Nanobody substitutions against dihydropteroate synthase

The binder covers a strand, a neighbouring helix face and nearby loops on dihydropteroate synthase from an unclassified Methanothrix. All structures and binding outcomes here are predictions, untested by experiment.

Target sequence: MGVGEGGSRALGGKGSFRTLAVRGLTSMEAIVIKQEMLARGGDAAIPMGALRCDPGEMEILILGTLTQIQGLIKNLMGQPFQLPAVARAIGEALERLEDPKRYW

Starting nanobody: QVQLVESGGGLVQAGGSLRLSCAASGITFSIRTMAWYRQDPGKQRALVARISRLGSTYYDDSVKGRFTISRDNAKNTVHLQMNSLKPEDTAVYYCNAGGVVDDPDYWGQGTQVTVSS

Computed backbone of the complex, before any changes:
């Protein structure tokens, strides 16, 4: 197994699978996030109402490696409307997962 | 650190008005649903008004036409304009910021509103 010896930096982000719940999204935001995750080899579980472009807000589940989600964040930062703010919230969630506080 | 700080509560006579304010810090405010809840002694908090990140609003039937929720994303504030107040509106009012990405809802410490007859 050569992966562990020669690829530790490269695998850190790729090997770190994450599942993130994101609430309060519009149908269009849900679709954009799903498409961008699919393009990167991840996915997002979105409700059927998003595919119908139902009005209102919905919750989605982002499924991917840390590297894939970081790519999503970078893409969303270049998008219009509130997608950069969504990207920042996703980034804050990743920081909470990577540096949890120890109480002692 | 996330903080929600309410202000604007107090004692007011029936028929009067109050404006509650909630200043948020330490969160990505503009994408969160913001809300005001009330709590009566011995009861669970009940939703009074809610405003989505895009400005869509909801009001409990008991306050429709009298209360207006609004937000200012530039100042990270949410407000509740309370008009035509009734003694039944007496409660502790809490600011709420909805979770977005794997975080909980956040709550303020509450502000007392007392409406005298």
């Amino acid at each position: 197994m050569g992966v562990g010896e020669g690829g530790s930096r490269a695998l850190g982000g790729k090997g770190s699978f994450r599942t993130l719940a994101v609430r309060g999204l519009t149908s269009m935001e849900a679709i954009v996030i799903k498409q961008e995750m699919l393009a990167r080899g991840g996915d997002a579980a979105i409700p059927m109402g998003a595919l119908r472009c139902d009005p209102g807000e919905m919750e989605i589940l982002i499924l991917g490696t840390l590297t894939q989600i970081q790519g999503l964040i970078k893409n969303l930062m270049g998008q219009p409307f509130q997608l950069p703010a969504v990207a920042r919230a996703i980034g804050e969630a990743l920081e909470r997962l990577e540096d949890p506080k120890r109480y002692w | 650190q996330v903080q929600l700080v309410e202000s604007g509560g107090g004692l007011v006579q029936a028929g009067g008005s109050l404006r509650l304010s909630c200043a948020a810090s330490g969160i990505t405010f503009s994408i969160r649903t913001m809300a005001w809840y009330r709590q009566d002694p011995g009861k669970q908090r009940a939703l009074v008004a809610r405003i989505s990140r895009l400005g869509s609003t909801y009001y409990d039937d008991s306050v429709k036409g009298r209360f207006t929720i609004s937000r200012d994303n530039a100042k990270n504030t949410v407000h509740l304009q309370m008009n035509s107040l009734k003694p039944e509106d007496t409660a502790v009012y809490y600011c709420n910021a909805g979770g977005v990405v794997d975080d909980p809802d956040y709550w303020g410490q509450g502000t007392q509103v007392t409406v005298s007859s």

Numbering is sequential along each chain, not by an antibody scheme. Residues belong to the binder unless marked as the target's.

Mutant 1 combines L54I, G99M and D102S. L54 grazes target T26, G99 hydrogen-bonds to target R23, and D102 lies against target L20 and A21. All told, it is predicted to bind more weakly and is dropped. M99 trades its hydrogen bond for packing, while S102 still bonds to target A21 but loses its packing. Either loss could matter.

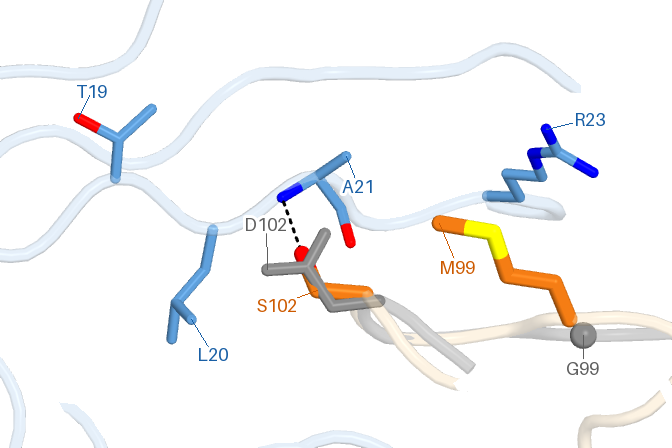
D102S and G99M beside target L20, A21 and R23, with old side chains gray, new ones orange and target residues blue. The close-ups each come from a single predicted structure, whose polar contacts are dashed; the description keeps to bonds found in a majority of the models.

Mutant 2 pairs L54K, near target T26, with V101T. In CDR3, V101 nestles among target L20, V22, A89, I90 and A93. The mutant is a worse predicted binder than the running best. Of that packing, T101 keeps only target A93, and D102 loses its bonds to target A21. A hydroxyl probably suits this hydrophobic pocket poorly, though L54K may contribute.

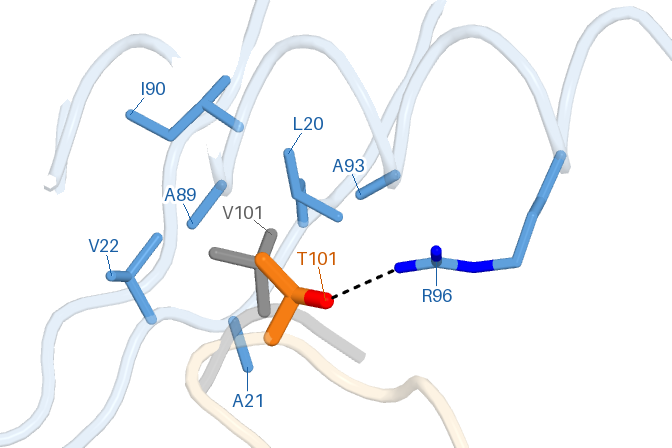
V101T among target L20, V22, A89, I90 and A93.

Mutant 3 is R53K, in CDR2. R53 hydrogen-bonds to target G24 and Q82 and forms a salt bridge with target E29. Judged against the running best, it confers about the same predicted binding, so the starting design stays. Lysine keeps the links to target G24 and E29, suggesting that either positive side chain serves.

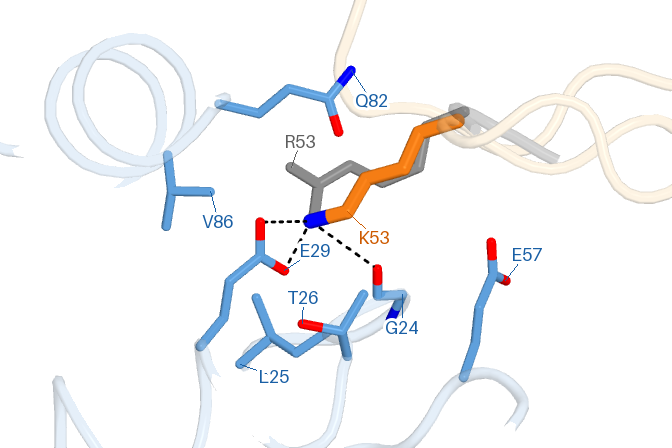
R53K beside target G24, E29, E57 and Q82.

Mutant 4 is S52N, at a CDR2 serine that hydrogen-bonds to target E57. Overall, it is predicted to bind more strongly and becomes the running best. Asparagine keeps the bond and also rests against target E57, so its longer polar side chain probably fits this loop more closely.

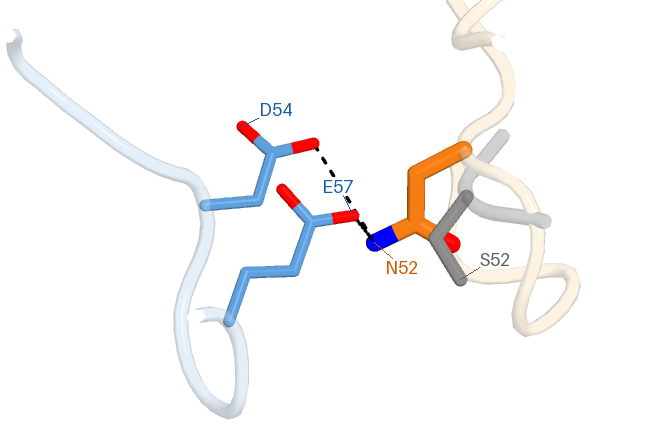
S52N beside target D54 and E57.

Mutant 5 pairs N52T with V100L. N52 engages target E57, and V100 pairs backbone to backbone with target R23. The mutant is modelled as a worse binder than the running best. L100 adds contact with target A89, but T52 loses its hydrogen bond, a plausible cost that cannot be separated from the leucine's effect.

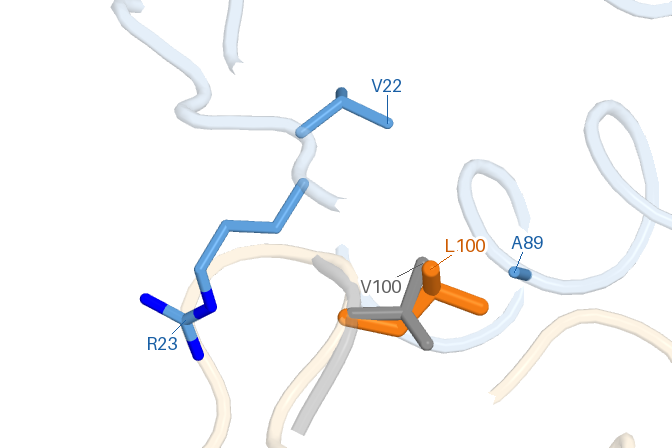
V100L beside target V22, R23 and A89.

Mutant 6 combines I31D, D102S and Y106F. In CDR1, I31 covers target Q82, A85 and V86; D102 bonds to target A21, and Y106 brushes target R96. Against the running best, the set confers diminished predicted binding. D31 only skims the helix, S102 keeps its bonds, and F106 has no lasting contact. Placing charge on a nonpolar patch is one likely cost.

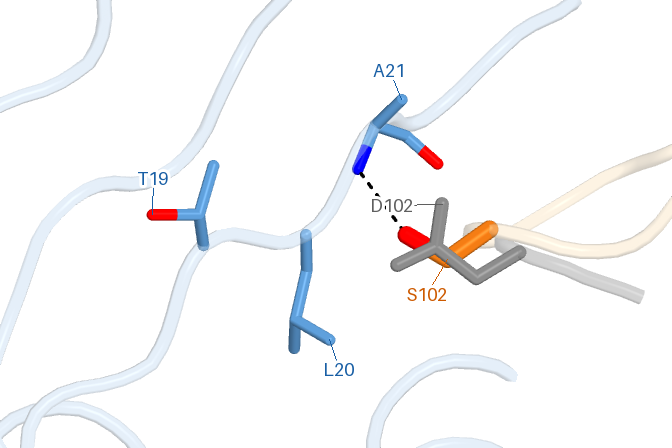
D102S beside target T19, L20 and A21.

Mutant 7 pairs R53K with Y58K. R53 holds target G24 and E29, while Y58 makes no consistent contact. All told, the mutant is expected to bind more strongly, and both substitutions are kept. K58 forms a salt bridge with target D54. Since R53K alone changed little earlier, this new charge pair is the likelier cause.

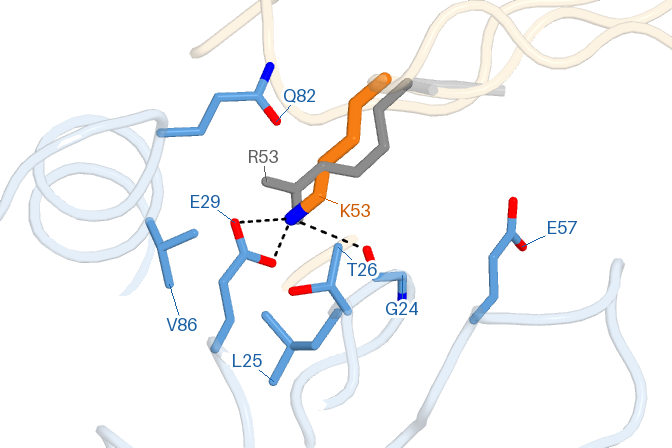
R53K beside target G24, E29 and Q82.

Mutant 8 combines K53Y, G99W and V100W. K53 contacts target G24, E29 and Q82, and the other two bond through their backbones to target R23. It is a far worse predicted binder than the running best. No reliable bound arrangement emerges, so crowding at the strand and a lost charge pair are only conjectures.

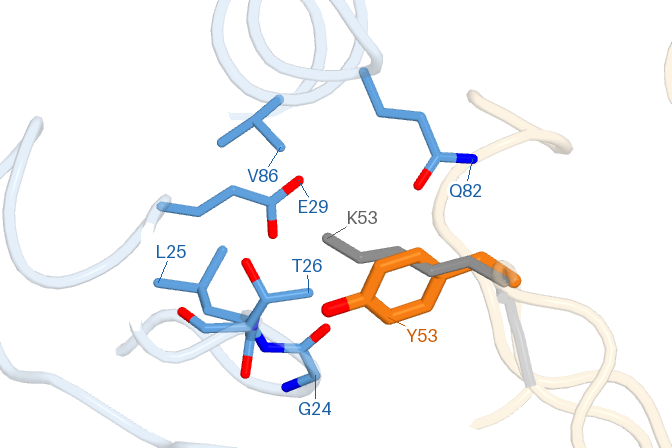
K53Y laid onto the earlier design's pose, beside target G24, E29 and Q82.

Mutant 9 combines I31V, G98A and D102N. I31 touches target A85 and V86, G98 has no stable partner, and D102 meets target L20 and A21. Judged against the running best, the set confers improved predicted binding and is carried forward. V31 preserves its packing, A98 grazes target R23, N102 adds a bond to the backbone of target T19, and D103 gains a salt bridge with target R96. The added polar links may explain the gain, but no substitution is isolated.

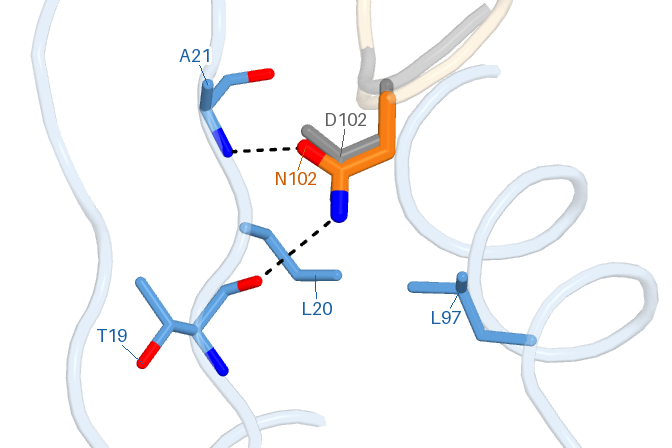
D102N beside target T19, L20 and A21.

Mutant 10 pairs T28H with K58Y. T28 touches target A85 and bonds to target E92; K58 pairs with target D54. Overall, it is predicted to bind far more weakly and is dropped. H28 retains its bond, but the salt bridge at 58 disappears, along with contacts from R50, N52 and L54 to the same target loop. A loosened CDR2 seems a likely contributor.

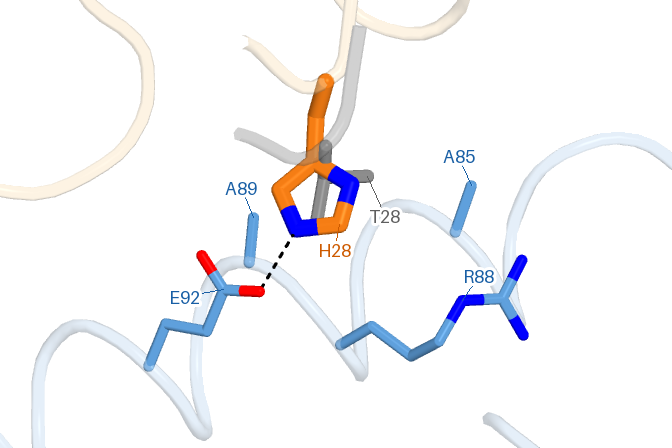
T28H beside target A85, A89 and E92.

Mutant 11 combines I27Y, K53R and D103K. I27 brushes target E92, while K53 and D103 form salt bridges with target E29 and R96, respectively. It is computed to be a far worse binder than the running best, and its placement is uncertain. Arginine was tolerated at 53 earlier, so suspicion falls on tyrosine's bulk or on repulsion between K103 and target R96.

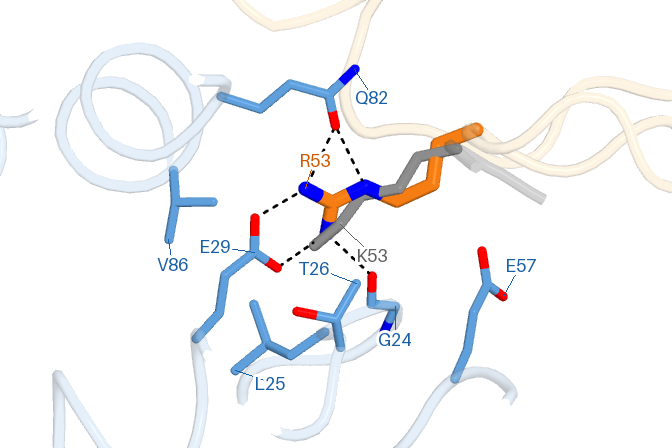
K53R beside target G24, E29, E57 and Q82.

Mutant 12 pairs S30Y with V101F. The S30 backbone bonds to target Q82, and V101 fills the pocket between strand and helix. Against the running best, the pair confers greatly diminished predicted binding. The model finds no dependable way to seat it. Phenylalanine may overfill the pocket, although the tyrosine could also interfere.

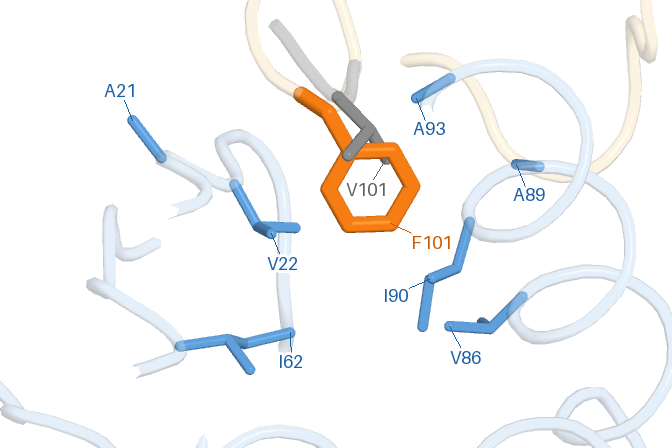
V101F among target V22, A89, I90 and A93.

Mutant 13 is V31E, at the valine resting on target A85 and V86. All told, it is predicted to bind far more weakly, and valine stays. There is no trustworthy complex to inspect, but the result echoes the mutant containing I31D and suggests that this nonpolar patch disfavors a carboxylate.

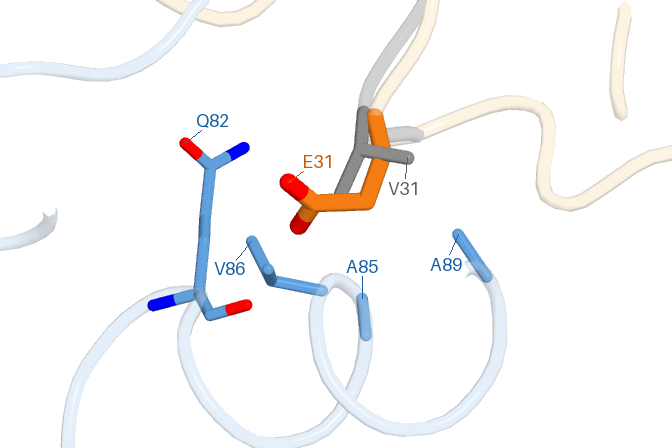
V31E laid onto the earlier design's pose, beside target A85 and V86.

Mutant 14 pairs L54G with D103E. L54 now lies against target T26, P55 and G56, and D103 pairs with target R96. It is a worse predicted binder than the running best. E103 preserves its contacts while G54 loses them, pointing to the missing leucine side chain as the likelier cause.

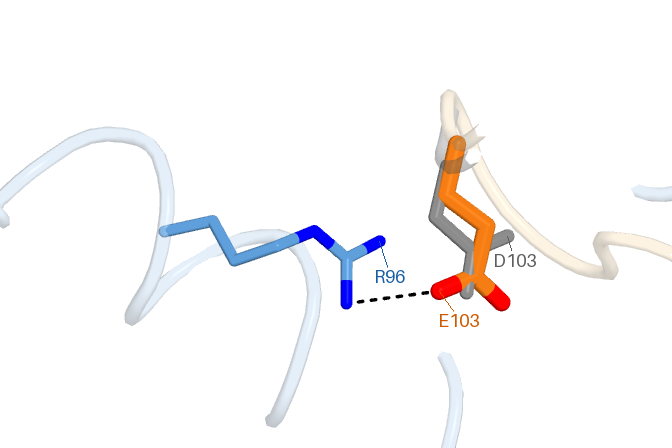
D103E beside target R96.

Mutant 15 pairs K53R with V100L. K53 engages target G24, E29 and Q82, and V100 bonds to target R23. Judged against the running best, the pair confers diminished predicted binding. R53 keeps the salt bridge and L100 reaches target A89, but T28 loses its bond to target E92. Both mutants containing V100L fare worse, hinting that extra bulk there is unhelpful.

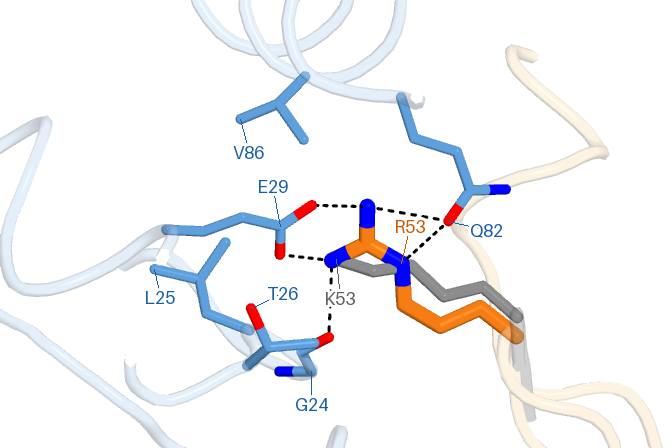
K53R beside target G24, E29 and Q82.

Mutant 16 is V31Y, again at the contact with target A85 and V86. Overall, it is predicted to bind far more weakly and is dropped. Y31 meets target A85 and A89 instead, while T28, S30 and N52 lose contacts with target A85, Q82 and P55, respectively. The ring probably displaces the surrounding loops.

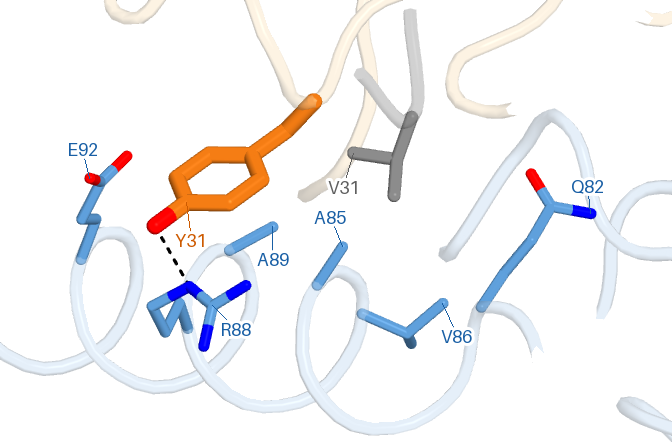
V31Y beside target Q82, A85, V86 and A89.

Mutant 17 combines I27L, V101L and D105S. I27 and D105 lightly touch target E92 and R23, respectively, and V101 occupies the hydrophobic pocket. It is a far worse predicted binder than the running best. L101 reaches target L94 and L97 but gives up target A89 and R96, and contacts from S30, N52 and L54 are lost. The longer side chain may shift the whole binder, though the other substitutions cannot be excluded.

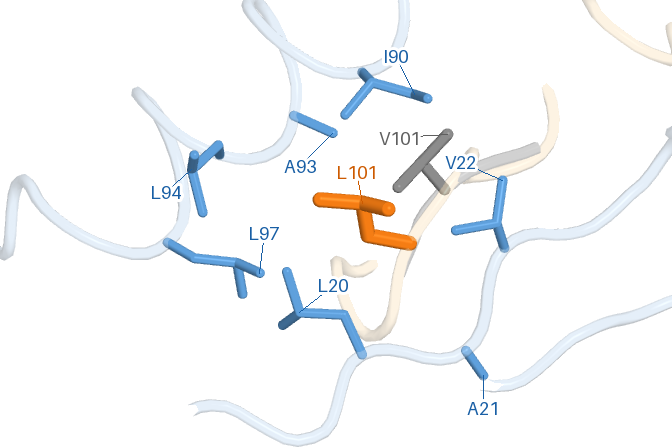
V101L among target L20, V22, I90, L94 and L97.

The overall best is mutant 9, which carries I31V, S52N, R53K, Y58K, G98A and D102N and is predicted to bind far better than the start.

Final sequence: QVQLVESGGGLVQAGGSLRLSCAASGITFSVRTMAWYRQDPGKQRALVARINKLGSTKYDDSVKGRFTISRDNAKNTVHLQMNSLKPEDTAVYYCNAAGVVNDPDYWGQGTQVTVSS

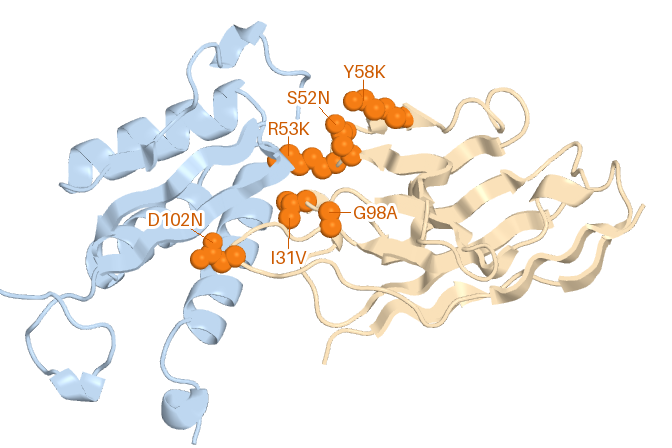
The final complex, with the target pale blue, the binder pale orange and side chains that differ from the start as orange spheres.

The predictions favor compact hydrophobic side chains at two sites: valine at 101, between the target's strand and helix, and valine or isoleucine at 31, on target A85 and V86. Around them, V100 and N102 pair with the strand's backbone, an acidic residue at 103 meets target R96, and T28 bonds to target E92. In CDR2 they favor positive charges at 50, 53 and 58, facing target E57, E29 and D54, with asparagine at 52 for hydrogen bonding and leucine at 54 for packing.

The clearest things to avoid are acidic or aromatic side chains at 31. On the weaker evidence of combined substitutions, the predictions also disfavor polar or larger residues at 101, added bulk at 99 and 100, and broken charge pairs.